# Minibinder edits against a Curtobacterium DUF7426 protein

The target is a DUF7426 domain-containing protein from an unclassified Curtobacterium.

Target sequence: MTFRDYYELADPLVLPIRGKGYEIPPATASAVVRYRKYQGLIERLQAGEEGVVITDADRITDDEYQRMFLGSALDEMRADGIHPGVIEHAATTAMGDAMAGREVAERMWNSIDPKASKPEPTPAPETDSTPSPSTDEATTTS

Starting binder: MSKYKKMQKLIKELSEIESKKFLDKNSDFFKSEKVPKEEKEKIKQLYLPLILRKVAIKVFDLFSQ

Co-folded model of the target and the binder:
Amino acid sequence: MTFRDYYELADPLVLPIRGKGYEIPPATASAVVRYRKYQGLIERLQAGEEGVVITDADRITDDEYQRMFLGSALDEMRADGIHPGVIEHAATTAMGDAMAGREVAERMWNSIDPKASKPEPTPAPETDSTPSPSTDEATTTS
Amino acid sequence: MSKYKKMQKLIKELSEIESKKFLDKNSDFFKSEKVPKEEKEKIKQLYLPLILRKVAIKVFDLFSQ
């Protein structure tokens, strides 16, 4: 195995928000290592493992997390007035891309509800309209 | 009990609550038989630690005041 040029590894994630594609720079290796260490510490805490020590240097705030995974796109999204909840969803999708790959990231982006902290989303047509009686058999079964 | 021990207990309890809220909010996805079980697990493995991180930040801030 050989180390590839960083430029050749630049396959950026592009997240469409309000019709604009935000190009997400890849996280640095040091950022990923720091996140994995912190994530591992927090998971051990949640599991109830004794002797886990977290220092301020190990802590990753929401802003730091977003910068680690969005890079300069964070500033661009904020300047464009993108809702903080959507920015968080974008950061988490970028984390999924780095940690688990593009297919997982796409599913996270498309299938996890980003509505928790943003303005009124338009409901999906299927959820808003019960099918007409013309398909009674399909709609009257559970 | 040390400050870290108290924080550890609170993080565990709150993360369980917040994890349940996340799963309930996205129940259509996690209960759907159309989504492969392996994909559900991969996504859980990414989101639950993130939820725990957010809880930990809030708990650290609480104990730092």

All structures and effects on binding are a prediction model's estimates, and none has been measured.

## The surface around target M108 and R107

The L46N/P49R candidate is predicted to engage the target far less strongly than the template, the best design so far and here the starting binder. In the template, binder L46 rests on target M95 and M108, and binder P49 on target Q39. The candidate has no reliable pose. A polar amide probably suits the methionines poorly, although the much larger arginine could also be responsible.

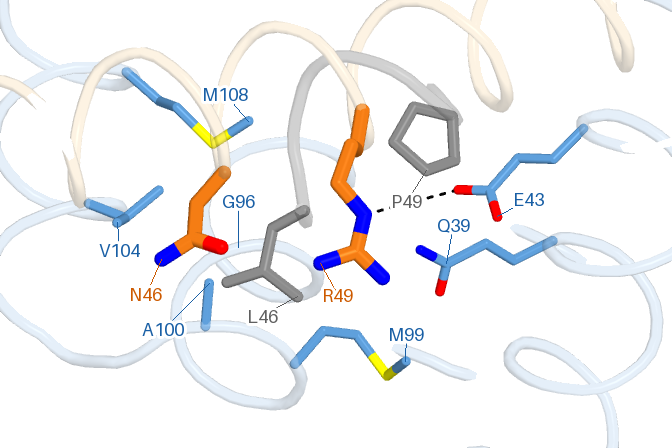
L46N/P49R near target Q39, M99, V104 and M108, with old side chains in gray, new ones in orange and target residues in blue. Here and below, any dashes link polar atoms that lie close in one sampled model; the text counts only contacts that most of the models share.

Introduced into the binder, F29D/Y47F gives a predicted affinity that is severely compromised. Binder F29 normally covers target R107, S111 and I112, while binder Y47 lies against target T92, M108 and I112. The model cannot place the edited binder with confidence. Exchanging a ring for a small charged group at 29 is the more drastic edit, but the lost hydroxyl at 47 may also matter.

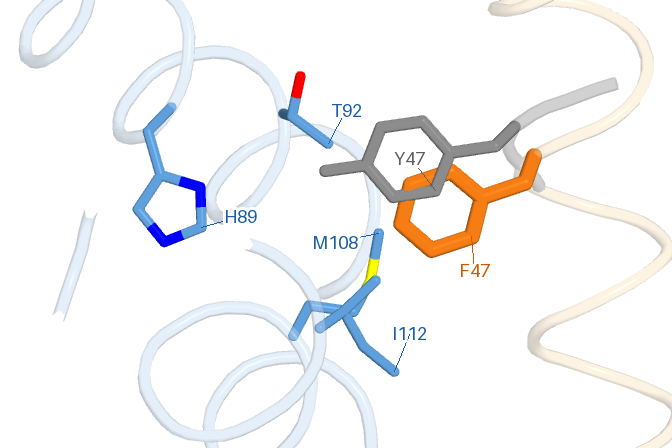
Y47F with target H89, T92, M108 and I112.

Following E39D/D61E, the modelled complex shows essentially unchanged binding. The shorter binder D39 keeps the salt bridge to target R107. Binder E61 loses the one D61 makes with target R59, while binder V35 and I43 gain contacts with target R107 and V104. Either acid appears to serve at 39, and the salt bridge at 61 seems dispensable in this setting.

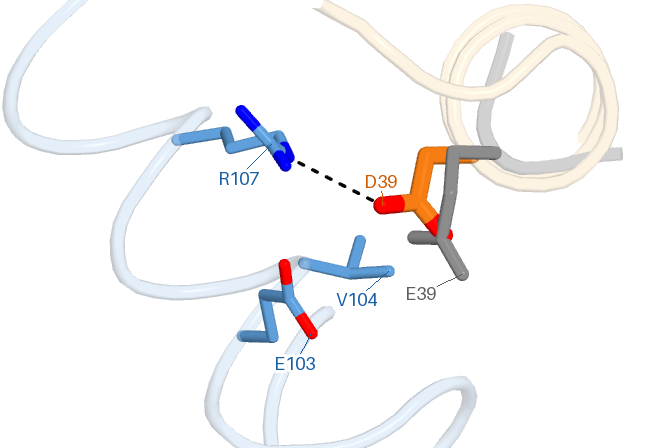
E39D near target E103, V104 and R107, with the old binder overlaid on the new pose.

The L46Y/I57H candidate is expected to bind about as well as the template. Binder Y46 keeps target M95 and trades M108 for M99 and A100, hydrogen bonding to the M99 backbone. Binder H57 stays on target T61 but exchanges packing on I60 for a hydrogen bond to R59. Gains and losses may cancel, and the methionine patch appears able to accommodate an aromatic ring.

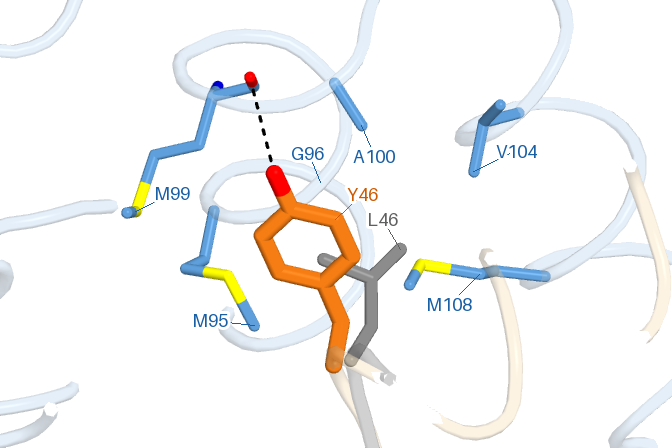
L46Y with target M95, M99, A100 and M108.

The F22Q/E39D candidate engages the target far less strongly than the template in the prediction, and no dependable pose emerges. E39D was tolerated earlier alongside D61E, so suspicion falls on F22Q. Binder F22 joins F29, F30, I43 and Y47 around target I112, and a polar glutamine probably weakens this hydrophobic cluster.

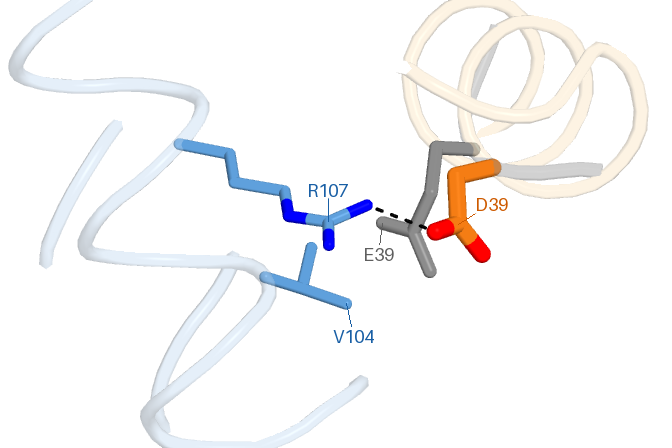
E39D beside target V104 and R107.

## The interface rim and the methionine patch

With K12R/K42I, the computed affinity is improved, and this candidate becomes the template. Binder K12 packs only on target Q46, whereas R12 also packs on L45 and hydrogen bonds to its backbone. Binder K42 merely grazes target V104, while I42 packs against it, a natural match of branched hydrocarbon side chains. Binder P49 also picks up target Y35. Either edit could account for the gain.

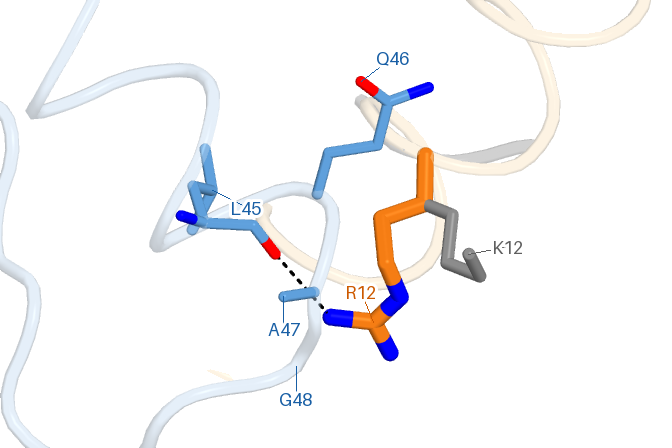
K12R next to target L45, Q46, A47 and G48.

After P36I/Q45Y, the complex shows impaired binding in the model. Binder P36, in the loop between the helices, lightly touches target R107, and I36 has no lasting contact. Binder Q45 only brushes target Q39, whereas Y45 packs on and hydrogen bonds to E43. Elsewhere, binder R12 loses its hydrogen bond to target L45. The contacts do not clearly explain the decline; removing proline may loosen the loop.

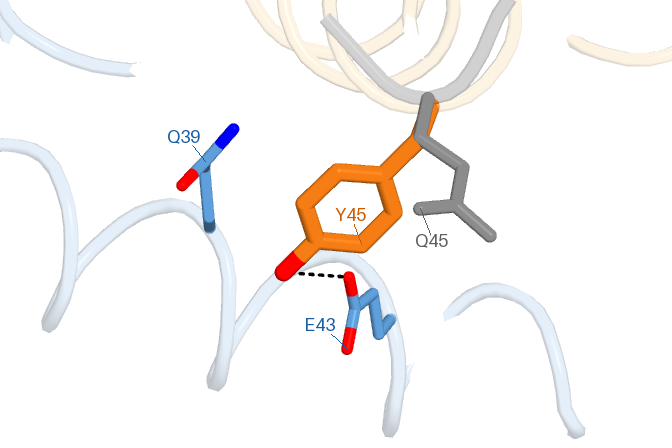
Q45Y with target Q39 and E43.

The L46H/L52Q candidate is predicted to bind far worse and has no credible pose. In the template, binder L46 contacts target M95, M99 and M108, and binder L52 contacts target I42 and Q46. Both edits put polar groups where leucine meets largely nonpolar partners, which plausibly explains the loss without showing which site matters more.

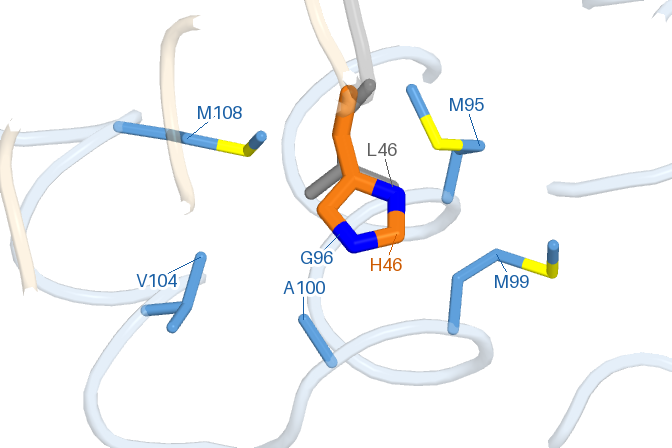
L46H among target M95, M99, V104 and M108.

## The helix ends and the charged patch

The F29L/F60W candidate is modelled as engaging the target less strongly than the template. Binder L29 keeps the partners of F29, target R107, S111 and I112, though a leucine may cover them less fully. Binder W60 retains target I54 but loses R59. The hydrogen bonds from binder R12 and N26 to the backbone of target L45 and D113 also disappear, suggesting a poorer fit beyond the edited sites.

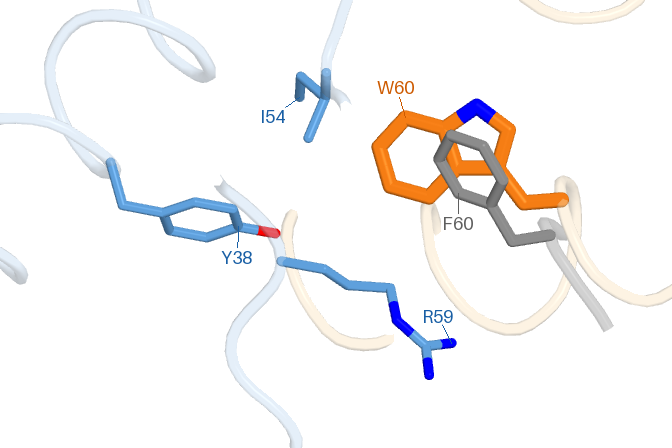
F60W near target Y38, I54 and R59.

Introducing Y4E/I57E improves the predicted affinity, and both edits enter the template. Binder Y4 has no stable contact by this stage, while E4 hydrogen bonds to the backbone of target G51. Binder I57 touches only target T61. E57 keeps that contact, packs on target R59 and I60, forms a salt bridge with R59 and hydrogen bonds to Y38. An acid seems well suited to this arginine and tyrosine, although E4 may contribute. The gain comes despite losses elsewhere, including a salt bridge between binder R53 and target E88.

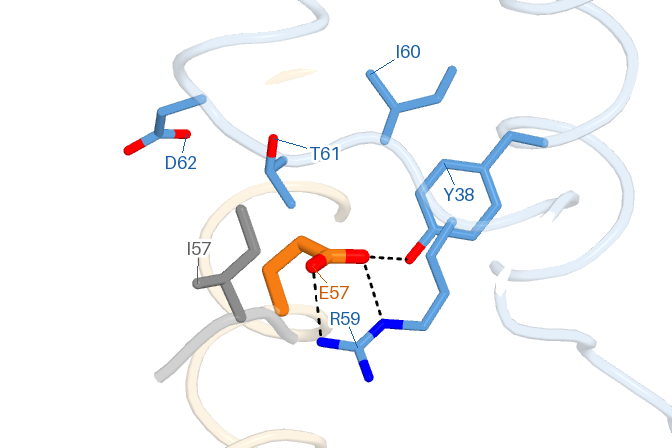
I57E with target Y38, R59, I60 and T61.

Following K21N/K54R, computed binding is about the same. Binder position 21 only skims target A116 with either side chain. Binder R54 reproduces the packing and salt bridge of K54 with target E88, so either positive residue appears adequate. Binder E57 loses its hydrogen bond to target Y38 without an evident net cost.

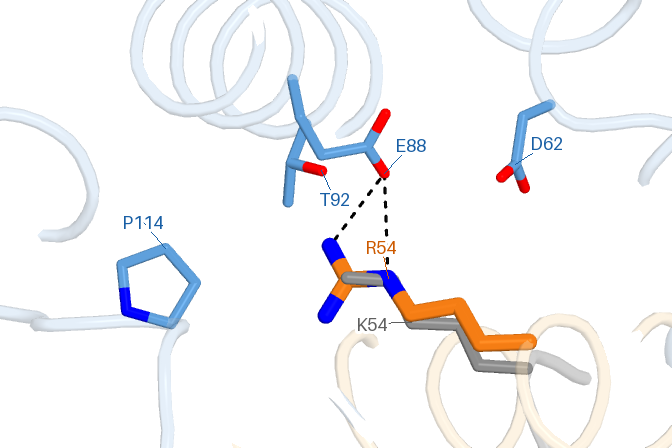
K54R near target D62, E88 and T92.

## The target helix from Y35 to Q46 and its neighbours

The S15Y candidate is expected to bind better and becomes the template. Binder S15 hardly reaches target Q46, whereas Y15 packs on target I42 and L45. The pose shifts: binder Q8 leaves target L45 for V53 and the I54 backbone, binder I11 meets target I54, and binder L46 loses target M108. As the only edit, S15Y earns the credit, probably because its ring reaches nonpolar surface that serine cannot.

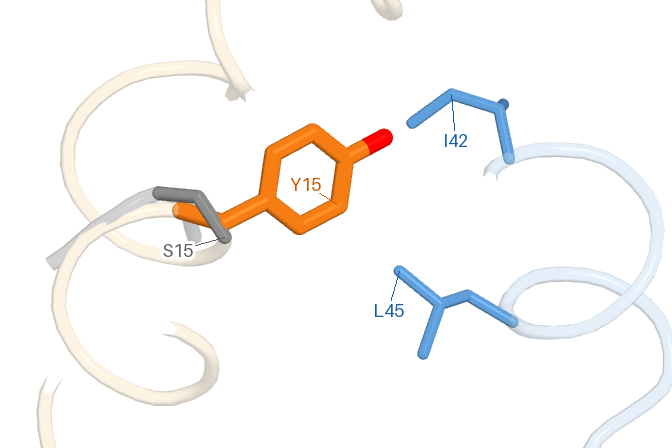
S15Y against target I42 and L45, with the old binder overlaid on the new pose.

The L46P/D61A candidate is predicted to engage the target far less strongly than the template. Binder P46 still touches target M95 and exchanges M99 for M108, but the backbone hydrogen bond from L46 to target Y35 is gone. Binder A61 cannot form the salt bridge to target R59. The pose moves, and binder Q8 and I11 lose target I54. Since D61E gave up the same salt bridge with little apparent cost, proline distorting the second helix is the likelier cause.

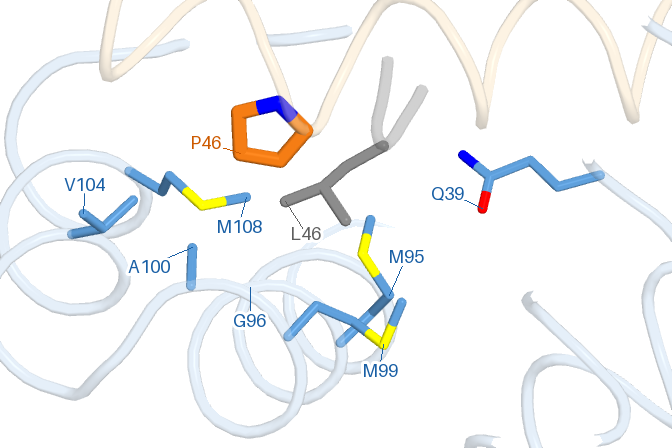
L46P with target Q39, M95, M99 and M108.

With K25R/Q45N in the binder, the modelled affinity is conserved. Binder K25 has no persistent partner, while R25 packs on target D113 and K115 and hydrogen bonds to the backbone of D113 and P114. Binder N45, like Q45, stays at the fringe of target Q39 and Q46. The added contacts bring no clear benefit, perhaps because they tie down a flexible side chain at an exposed edge.

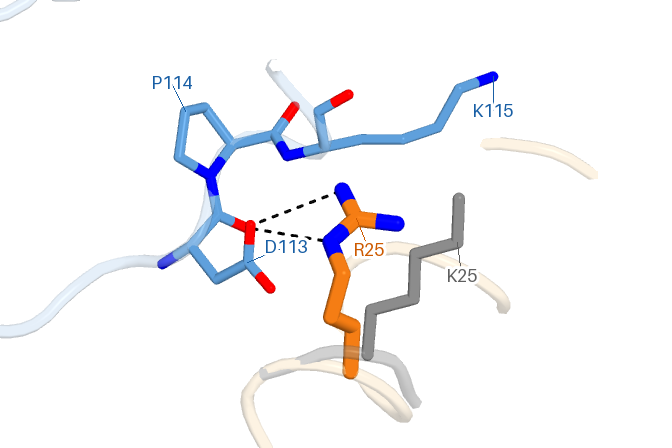
K25R beside target D113, P114 and K115.

Following Y15D/L46Y, the complex shows impaired predicted binding. Binder D15 hydrogen bonds to target Q46 but gives up the packing of Y15 on I42 and L45. Binder Y46 contacts target M95, A100, V104 and M108, losing M99 and the backbone hydrogen bond to Y35, and the pose shifts. L46Y was tolerated with I57H on an earlier template, so removal of the ring at 15 is the more probable cause.

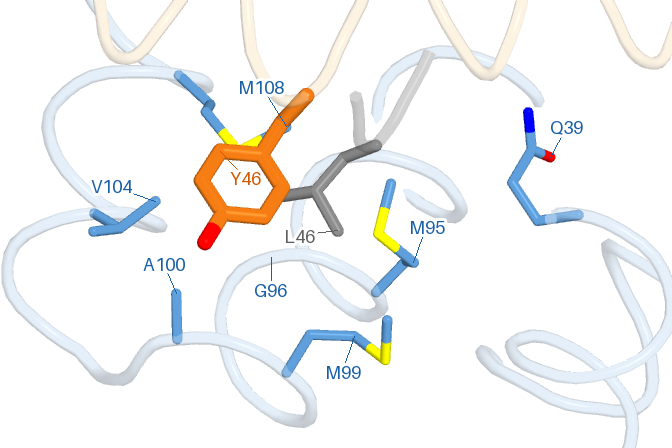
L46Y near target M95, A100, V104 and M108.

The Y47L/F60Y candidate binds about equally well, according to the model. Binder L47 holds on to target M108 but loses T92 and I112. Binder Y60 keeps target R59, moves its packing from I54 to D56, and hydrogen bonds to the backbone of both I54 and D56. These bonds may offset the reduced coverage at 47, or both edits may simply be neutral.

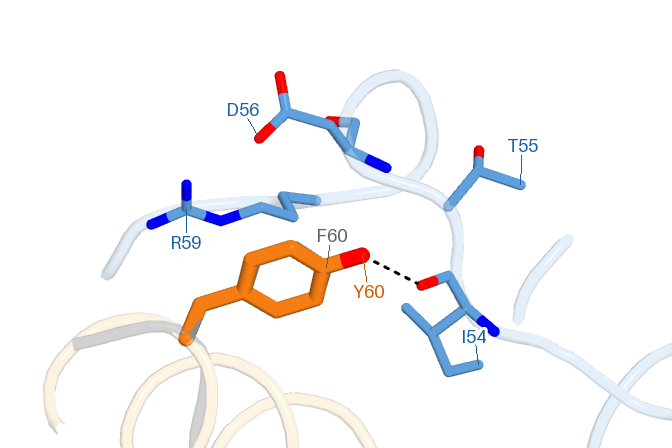
F60Y with target I54, D56 and R59, with the old binder overlaid on the new pose.

The P49G/L50V candidate is computed to engage the target more strongly than the template, which it replaces. Binder P49 packs on target Y35, Y38, Q39 and I42, whereas G49 makes only a backbone hydrogen bond to Q39. Binder V50 makes glancing contacts where L50 packs on target Y65 and T92 and hydrogen bonds through its backbone to Y35. Binder Q8 returns to target L45, Q8 and I11 leave target I54, and binder K5 regains its salt bridge with target E50. The diminished local packing does not explain the gain. Smaller side chains, or removal of a proline from the helix, may let the binder seat better.

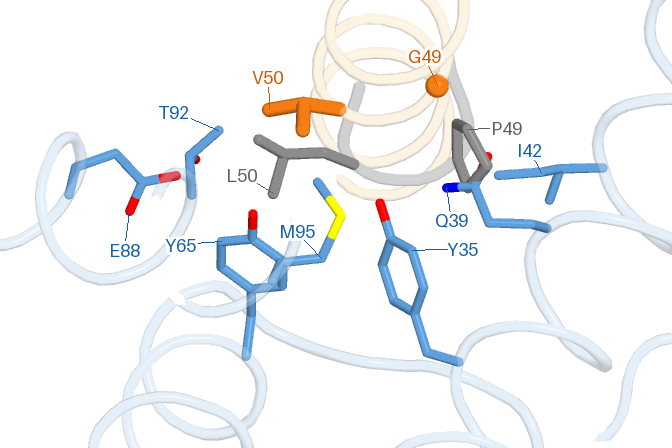
P49G/L50V with target Y35, Q39, I42, Y65 and T92.

Introduced into the binder, F29S/F60M gives an expected affinity that is compromised. Binder S29 replaces packing on target R107, S111 and I112 with a hydrogen bond to the S111 backbone. Binder M60 touches target D56 and R59 but loses Y38, L45 and I54, and binder K54 loses its salt bridge with target D62. Both edits remove a ring that covers a broad surface, and either could be responsible.

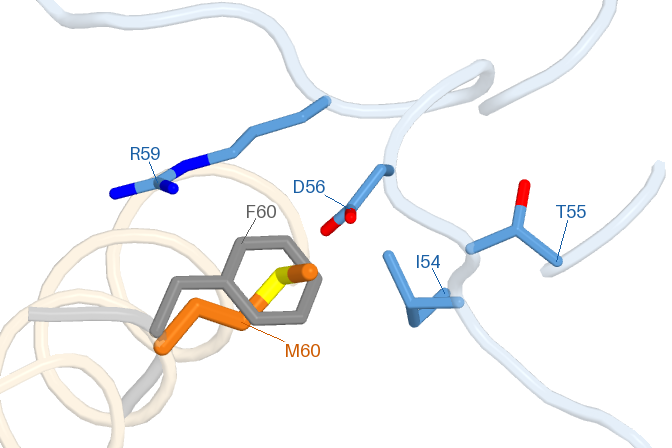
F60M near target I54, D56 and R59, with the old binder overlaid on the new pose.

## What the predictions favor

The best design carries Y4E/K12R/S15Y/K42I/P49G/L50V/I57E. It is predicted to bind far better than the starting binder, with a confidently modelled interface.

Final binder: MSKEKKMQKLIRELYEIESKKFLDKNSDFFKSEKVPKEEKEIIKQLYLGVILRKVAEKVFDLFSQ

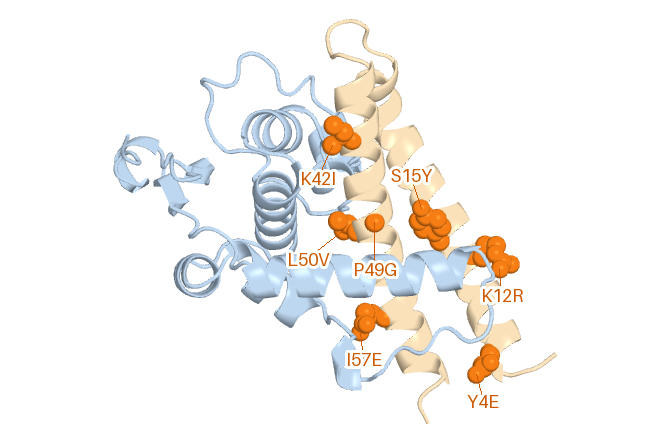
The final complex, with the target in pale blue, the binder in pale orange and side chains that differ from the start as orange spheres.

The predictions favor a hydrophobic cluster around target I112 and M108, supplied by binder F22, F29, F30, I43 and Y47. Binder L46 covers target M95 and M108, and binder I42 meets target V104. Tyrosine is tolerated at 46 in one pairing, as is leucine at 47.

Along the target helix bearing Y38, I42 and Q46, they favor binder L52 and an aromatic residue at 60, either phenylalanine or tyrosine. Tyrosine at 15 is the only improvement isolated to a single edit, and it ends up against target Q46. Nearby, binder Q8 and R12 hydrogen bond to the target backbone, and the small G49/V50 pair is preferred to proline and leucine.

Complementary charges complete the modelled interface: a binder acid at 39 for target R107, binder E57 for target R59 and Y38, and binder R53 with a basic residue at 54 for target D62 and E88.

The predictions argue against polar replacements at binder 22, 29 and 52, aspartate at 15, and asparagine, histidine or proline at 46. Every candidate that replaces F29 fares worse, as do those with tryptophan or methionine at 60. These warnings all come from paired edits, so individual blame remains an inference. Extra contacts at the rim, such as those of binder R25 or Y45, do not by themselves signal better predicted binding.